Mutating a nanobody against a DUF433 protein

The starting design was a 124-residue nanobody directed at a DUF433 domain-containing protein from a Chloroflexota bacterium. All structures and binding effects here were model predictions, and experiments might show otherwise.

Target sequence: MVATAVHEHRYVHEVPGVNGGYPVVRGTRTPVRSIVEIFRQLDDFDRTAAYFSHLSPEQVRDALEYYIVHPERVDEDQRLNQAAWRRLTGR

Starting nanobody: QVQLVESGGGLVQAGGSLKVSCAASGRTFSNYNMAWFRQAPGKEREFVSGISFLGLPLYADSVKGRFTISRDNTKNTVSLQMDSLKPEDTAVYYCAAIHSSSLSIRSPDAVDYWGQGTQVTVSS

Predicted starting complex, target first:
């Protein structure tokens, strides 16, 4: 019961083998991390939704709301992604 | 800048209800997450409830089911309806505004603007 509740948002889930098992938009490979990053850059919901033209505005809204409620999994995805980048550059 | 003015605090008996409201002045109210924090004497300021710029309400576990947050972007107000009040709810309640780009509403460190606070006292 408990394990499935973490990734059962209406348009967000976790799928083994997709984005390392971290949250993505259902039916896509788009990480919630990516939506959060673009929203922080644009600081505008409508522009963010337009940026992800393969997603509906409802999907983008749900991803941002998922992050507001469950930031931990998305923040971990971001940290791992940044750490992988540092290892590749040897810095 | 944004100015926040709380109202509606007071003295109420345990089990009673009270509504606190926060009026915001500023042209971009809709670009802010809004939250209520509270501080009892000798304690740190703690998150009570928030409502995102997208309208998503959030509640601390201690108030879930008893408190209801709402916002009205046409009136630039956020309100907190507090039901089934307990003496433990006694505190100064602060309205807080957090820019929409901050997707972390629960932390006082994310707050851009604070109100002066309104006292809520719940007697046994």
């Amino acid at each position: 019961m408990v394990a499935t509740a973490v990734h059962e948002h209406r348009y967000v889930h976790e799928v083994p083998g997709v984005n390392g098992g971290y949250p993505v938009v259902r039916g896509t490979r788009t990480p919630v991390r990516s939506i959060v990053e673009i929203f922080r850059q644009l600081d505008d919901f409508d522009r963010t939704a337009a940026y992800f033209s393969h997603l509906s505005p409802e999907q983008v809204r749900d991803a941002l709301e998922y992050y507001i409620v469950h930031p931990e999994r998305v923040d971990e995805d971001q940290r791992l992604n940044q750490a992988a980048w540092r290892r590749l550059t040897g810095r | 800048q944004v100015q926040l003015v709380e109202s509606g605090g007071g003295l109420v008996q345990a089990g009673g209800s009270l509504k606190v409201s926060c009026a915001a002045s500023g042209r971009t109210f809709s670009n802010y997450n809004m939250a209520w924090f509270r501080q009892a004497p000798g304690k740190e300021r703690e998150f009570v409830s928030g409502i995102s710029f997208l309208g998503l309400p959030l509640y601390a576990d201690s108030v879930k089911g008893r408190f209801t947050i709402s916002r009205d972007n046409t009136k630039n107000t956020v309100s907190l309806q507090m039901d089934s009040l307990k003496p433990e709810d006694t505190a100064v309640y602060y309205c807080a505004a957090i820019h929409s780009s901050s997707l972390s509403i629960r932390s006082p460190d994310a707050v851009d603007y604070w109100g002066q606070g309104t006292q809520v006292t719940v007697s046994s």

Residues were numbered sequentially along each chain, without an antibody numbering scheme. The nanobody sat on a largely helical face of the target. From CDR2, F53 rested on target F39, while L54 lay against target F45, R61 and L64 and made a backbone hydrogen bond to R61. Binder L56 met target E65, and L58 met target I68. From CDR3, L103 nestled among target V36, F39, Y67 and I68, I105 leaned on I68, and S100 hydrogen-bonded to D43 in a target loop. This design served as the first running best.

Grafting L54N and S100R onto the running best was predicted to loosen its grip on the target. The candidate could not be placed reliably, so its contacts were unknown. In CDR2, polar asparagine may have been a poor substitute for leucine beside target F45 and L64. In CDR3, arginine replaced the serine bonded to target D43, and its separate effect could not be read. Neither mutation was kept.

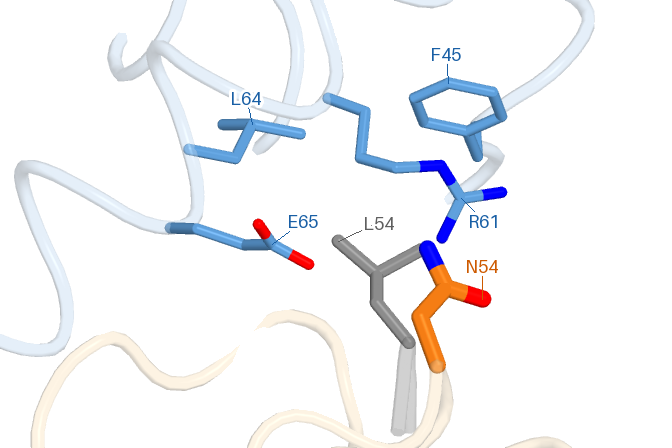
L54N laid onto the earlier design's pose near target F45, R61, L64 and E65, with the old side chain gray, the new one orange and target residues blue. Only one of the repeated predictions is pictured each time, with dashes for its possible hydrogen bonds; the discussion ignores those that don't recur across predictions.

The CDR3 mutations H99S and S101G were expected to weaken binding. H99 had only grazed target D43, and S101 had brushed target F39, R40 and D43. Such light contacts explained little, and no dependable pose emerged. Smaller side chains, especially glycine, may have left the loop too flexible. The pair was dropped.

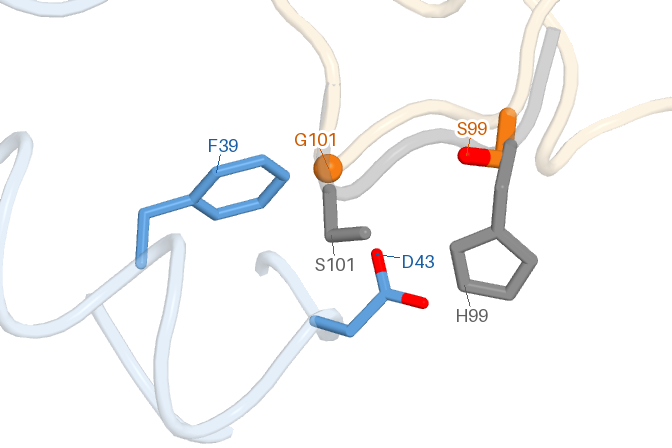
H99S and S101G with target F39 and D43.

The next change was L103Q with R106V, both in CDR3, and the modelled hold on the target became much looser. The pose was uncertain. R106 had scarcely reached target V69, whereas L103 had filled the hydrophobic patch of target V36, F39, Y67 and I68. Putting a polar amide there seemed the likelier cost, and the starting design stayed the running best.

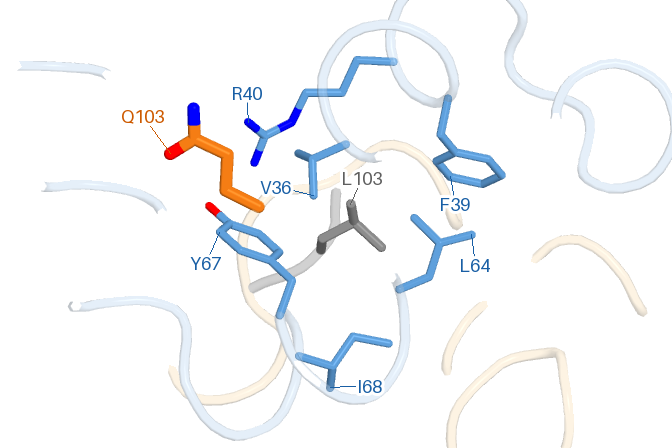
L103Q laid onto the earlier design's pose among target V36, F39, R40, L64, Y67 and I68.

For S52Y with L58Y, predicted binding deteriorated sharply relative to the running best. Both CDR2 residues had faced target I68, the serine marginally and the leucine closely. Two tyrosine rings may have crowded that spot, though there was no trustworthy pose to check. Both mutations were discarded.

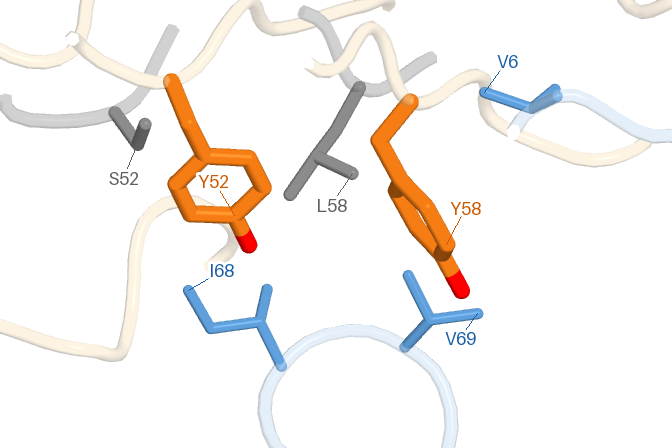
S52Y and L58Y with target V6, I68 and V69.

Benchmarked against the running best, the S101T and I105V candidate ranked far higher for predicted binding. Where S101 had made only glancing contact, T101 settled against target R40 and D43 and formed a backbone hydrogen bond to R40. Threonine's extra methyl group and branched shape may have filled space and steadied CDR3. The shorter V105 gave up most of isoleucine's contact with target I68. The contacts pointed toward T101, but the two mutations were not separated. This candidate became the running best.

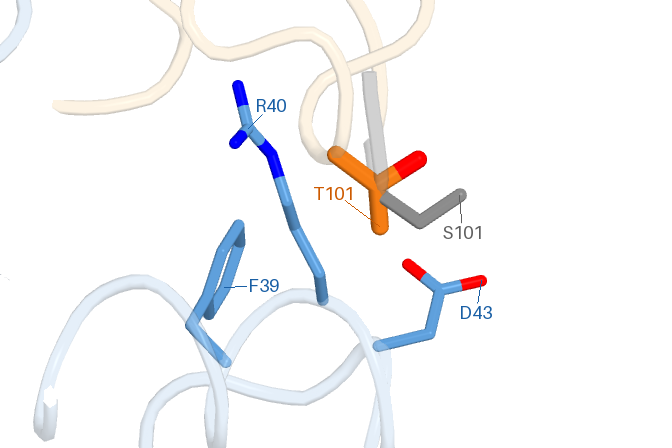
S101T with target F39, R40 and D43.

Adding T28D in CDR1 and G55D in CDR2 left the predicted grip about the same. Neither position had a lasting target contact before or after, which probably explained why two new negative charges mattered so little. They were not carried forward.

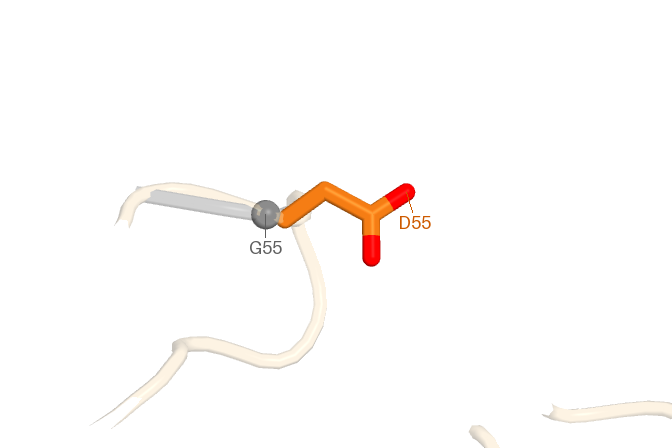
G55D, with no target residue close enough to be drawn.

L54Y and Y59V, both in CDR2, were expected to weaken binding greatly. In the running best, L54 lay against target R61 and bonded to it through the backbone, while Y59 had no regular contact. The candidate's placement was unresolved. Tyrosine may have been too bulky at 54, or losing Y59 may have disturbed the nanobody's own structure. The pair was set aside.

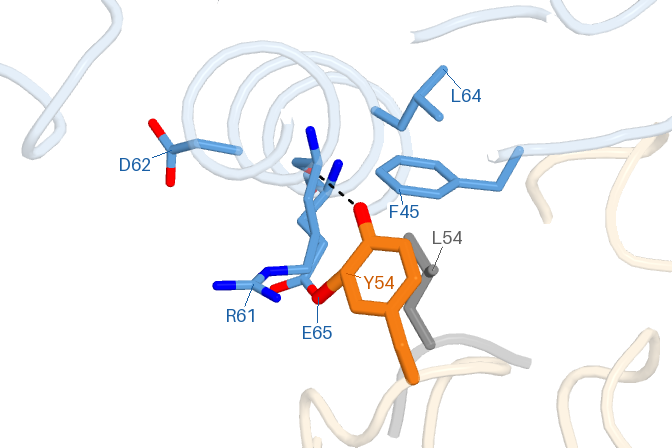
L54Y with target F45, R61, D62, L64 and E65.

With S100R and the reversion T101S, the computed hold was looser. R100 kept the contact that S100 now had with target F39, and added a salt bridge to target D43 and a hydrogen bond to its backbone. S101, however, lost threonine's close fit against R40 and D43 and the backbone bond to R40. That loss appeared to outweigh an attractive charge pair, and the running best retained S100 and T101.

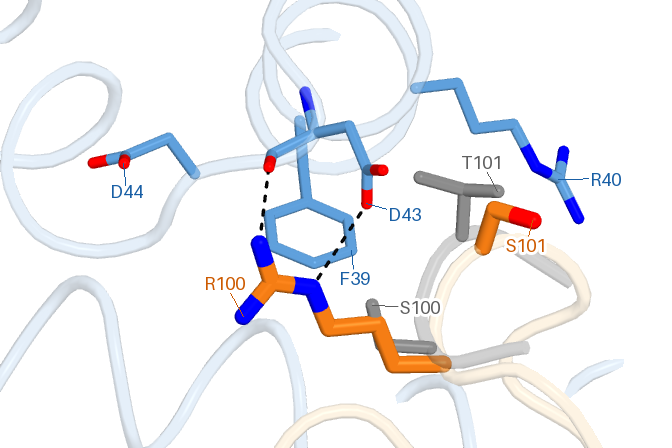
S100R and T101S with target F39, R40, D43 and D44.

For F53I with L103Y, predicted binding fell steeply, and the model found no convincing pose. F53 had rested on target F39, and L103 had been surrounded by target V36, F39, L64, Y67 and I68. Isoleucine removed an aromatic ring from the first site, while tyrosine brought bulk and a hydroxyl into the second. Either could have been responsible, and neither was kept.

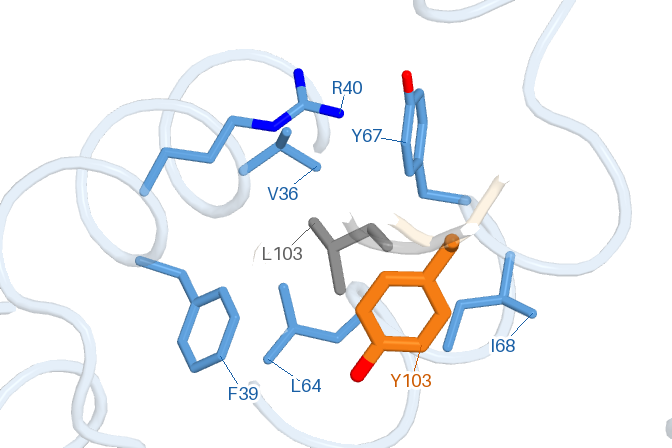
L103Y laid onto the earlier design's pose among target V36, F39, R40, L64, Y67 and I68.

Compared with the running best, the F53M and L103Q candidate ranked far lower for predicted binding. Its position on the target was again unclear. Methionine was hydrophobic but lacked the flat ring that had met target F39, and glutamine offered little to the nonpolar residues around 103. Both mutations were dropped.

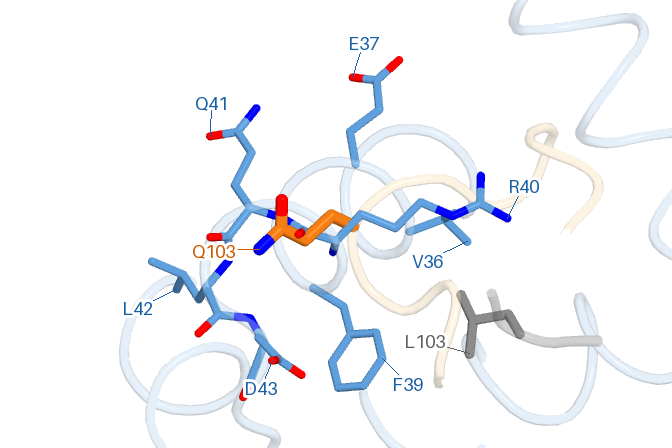
L103Q laid onto the earlier design's pose, with target V36, E37, F39, R40, Q41, L42 and D43.

Introducing P57T and L103Q was predicted to loosen the grip severely, with no reliable pose. P57 had made no consistent target contact, although proline may have shaped CDR2. L103Q had now accompanied a large loss alongside three different partners, which suggested that the hydrophobic patch tolerated glutamine poorly. The running best was unchanged.

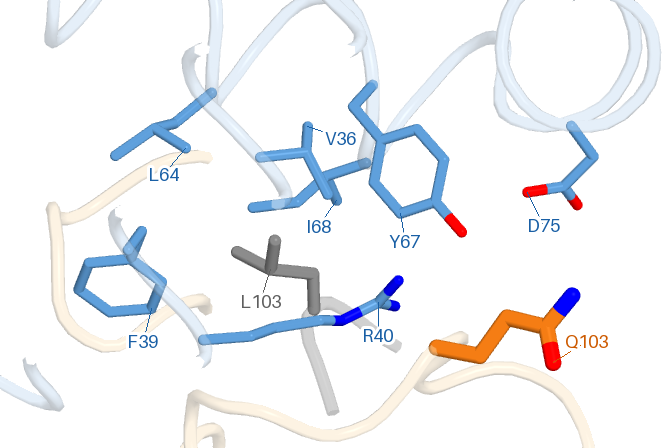
L103Q laid onto the earlier design's pose, with target V36, F39, R40, L64, Y67, I68 and D75.

H99Y and S100K were expected to improve binding. Y99 lay against target D43 and hydrogen-bonded to it, where histidine had hardly reached. K100 kept the contact with target F39 and added close contact with D43, a salt bridge to its side chain and a hydrogen bond to its backbone. A hydrogen-bond donor and a positive charge plausibly suited this acidic residue. The bonds resembled those of R100 earlier, but this time T101 was in place. Both mutations entered the running best, with their individual shares unknown.

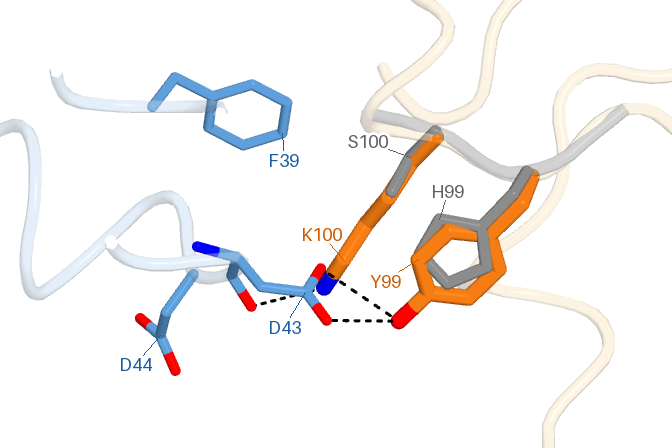
H99Y and S100K with target F39, D43 and D44.

The change F53N with Y99R gave a much looser modelled hold. It removed the ring resting on target F39 and the tyrosine bonded to target D43. Arginine could in principle have paired with D43, but the candidate had no credible pose to show it. Every replacement of F53 had coincided with a large loss, always alongside another mutation. The pair was discarded.

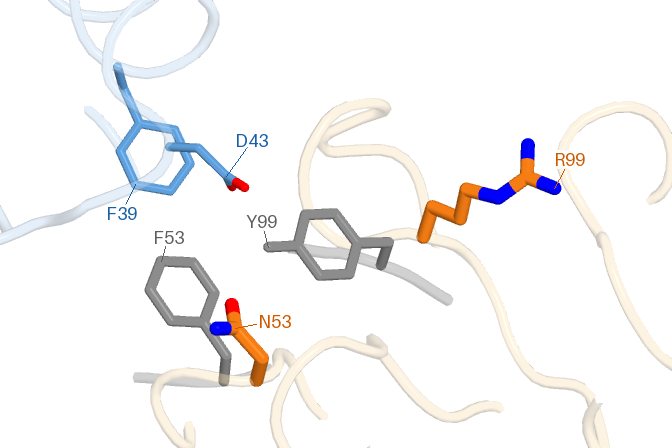
F53N and Y99R with target F39 and D43.

For Y99H with R106I, predicted binding deteriorated greatly. H99 returned to a faint contact with target D43, without tyrosine's hydrogen bond. R106 had been hydrogen-bonding to the backbone of target V69 in the running best, and isoleucine, whose side chain cannot donate such a bond, made no stable contact. Binder T101 also lost its packing against target R40, so CDR3 may have been weakened at several points. Y99 and R106 stayed.

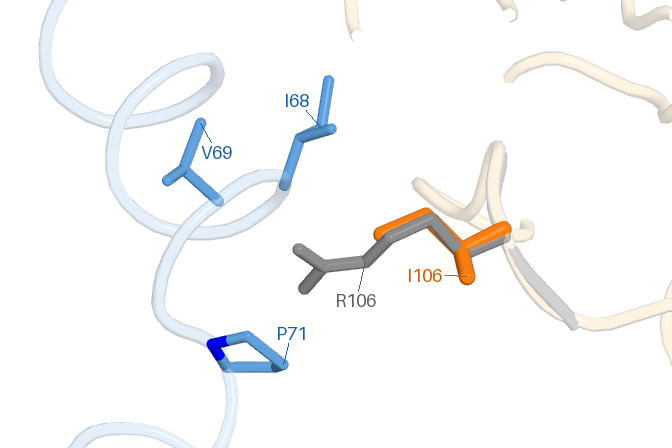
R106I with target I68, V69 and P71.

Set against the running best, the L56S and L103F candidate ranked lower for predicted binding. S56 stayed against target E65 and gained a hydrogen bond to it, as did binder S52. F103 kept all of leucine's neighbours and also reached target R40, but binder S102 lost its backbone hydrogen bond to R40. The larger ring may have nudged CDR3 out of place, and the new serine bonds may not have repaid the loss of leucine's nonpolar surface. Neither mutation was retained.

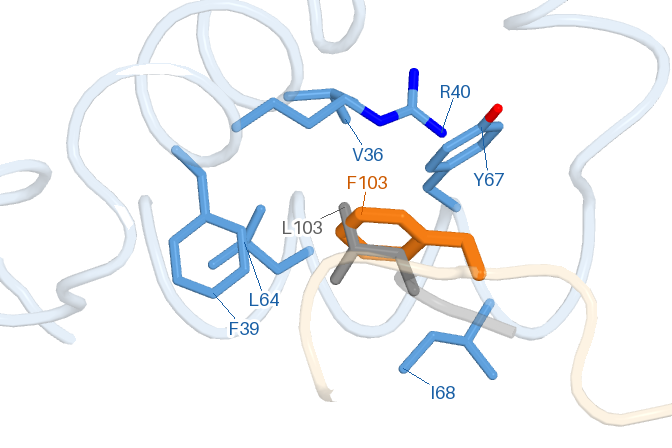
L103F among target V36, F39, R40, L64, Y67 and I68.

Grafting L54Y and T101D onto the running best was predicted to loosen its grip drastically, and the pose could not be established. L54 had fitted against target F45, R61 and L64, where tyrosine may again have been too large. T101 had lain against target F39, R40 and D43, and aspartate there risked repulsion from D43 despite the positive R40 nearby. Both were dropped.

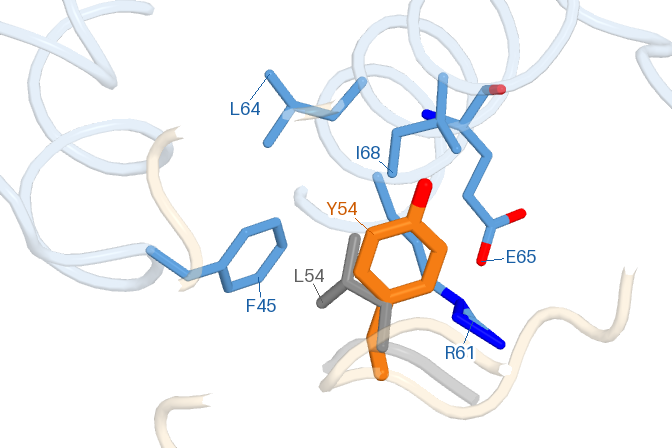
L54Y laid onto the earlier design's pose near target F45, R61, L64, E65 and I68.

The best design overall carried H99Y, S100K, S101T and I105V, all in CDR3. Its predicted binding was far better than that of the start, and its modelled interface was moderately confident.

Final nanobody: QVQLVESGGGLVQAGGSLKVSCAASGRTFSNYNMAWFRQAPGKEREFVSGISFLGLPLYADSVKGRFTISRDNTKNTVSLQMDSLKPEDTAVYYCAAIYKTSLSVRSPDAVDYWGQGTQVTVSS

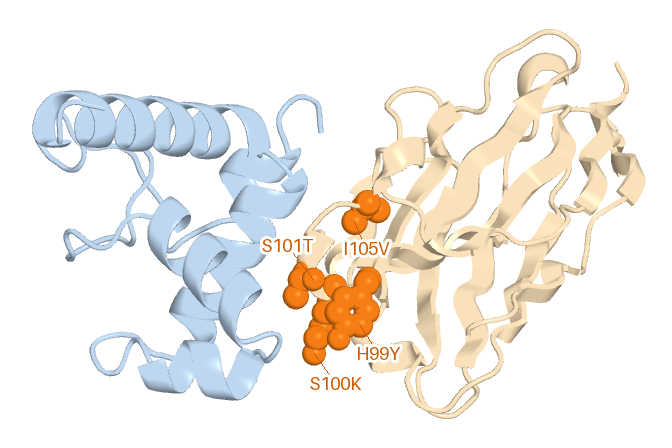
The whole final complex, with the target pale blue, the binder pale orange and side chains that differ from the start shown as orange spheres.

The predictions favored a hydrophobic core with polar bonds around it. The core wanted leucine at binder 103 for target V36, F39, L64, Y67 and I68, and phenylalanine at 53 for F39. Leucines at 54, 56 and 58 covered the target's F45/R61/L64 patch, E65 and I68, respectively. Around target D43 and R40, the favored arrangement was a hydrogen-bonding tyrosine at binder 99, a positive lysine at 100, a compact threonine at 101 and a backbone bond from S102. Binder R106 added a bond to the backbone of target V69.

The predictions argued against polar or bulkier residues at 54 and 103, losing the ring at 53, tyrosines at 52 and 58 together, and shrinking 101 or making it acidic. Because mutations always came in pairs, these preferences remained inferences, and new hydrogen bonds or salt bridges did not ensure a predicted gain when existing contacts were lost.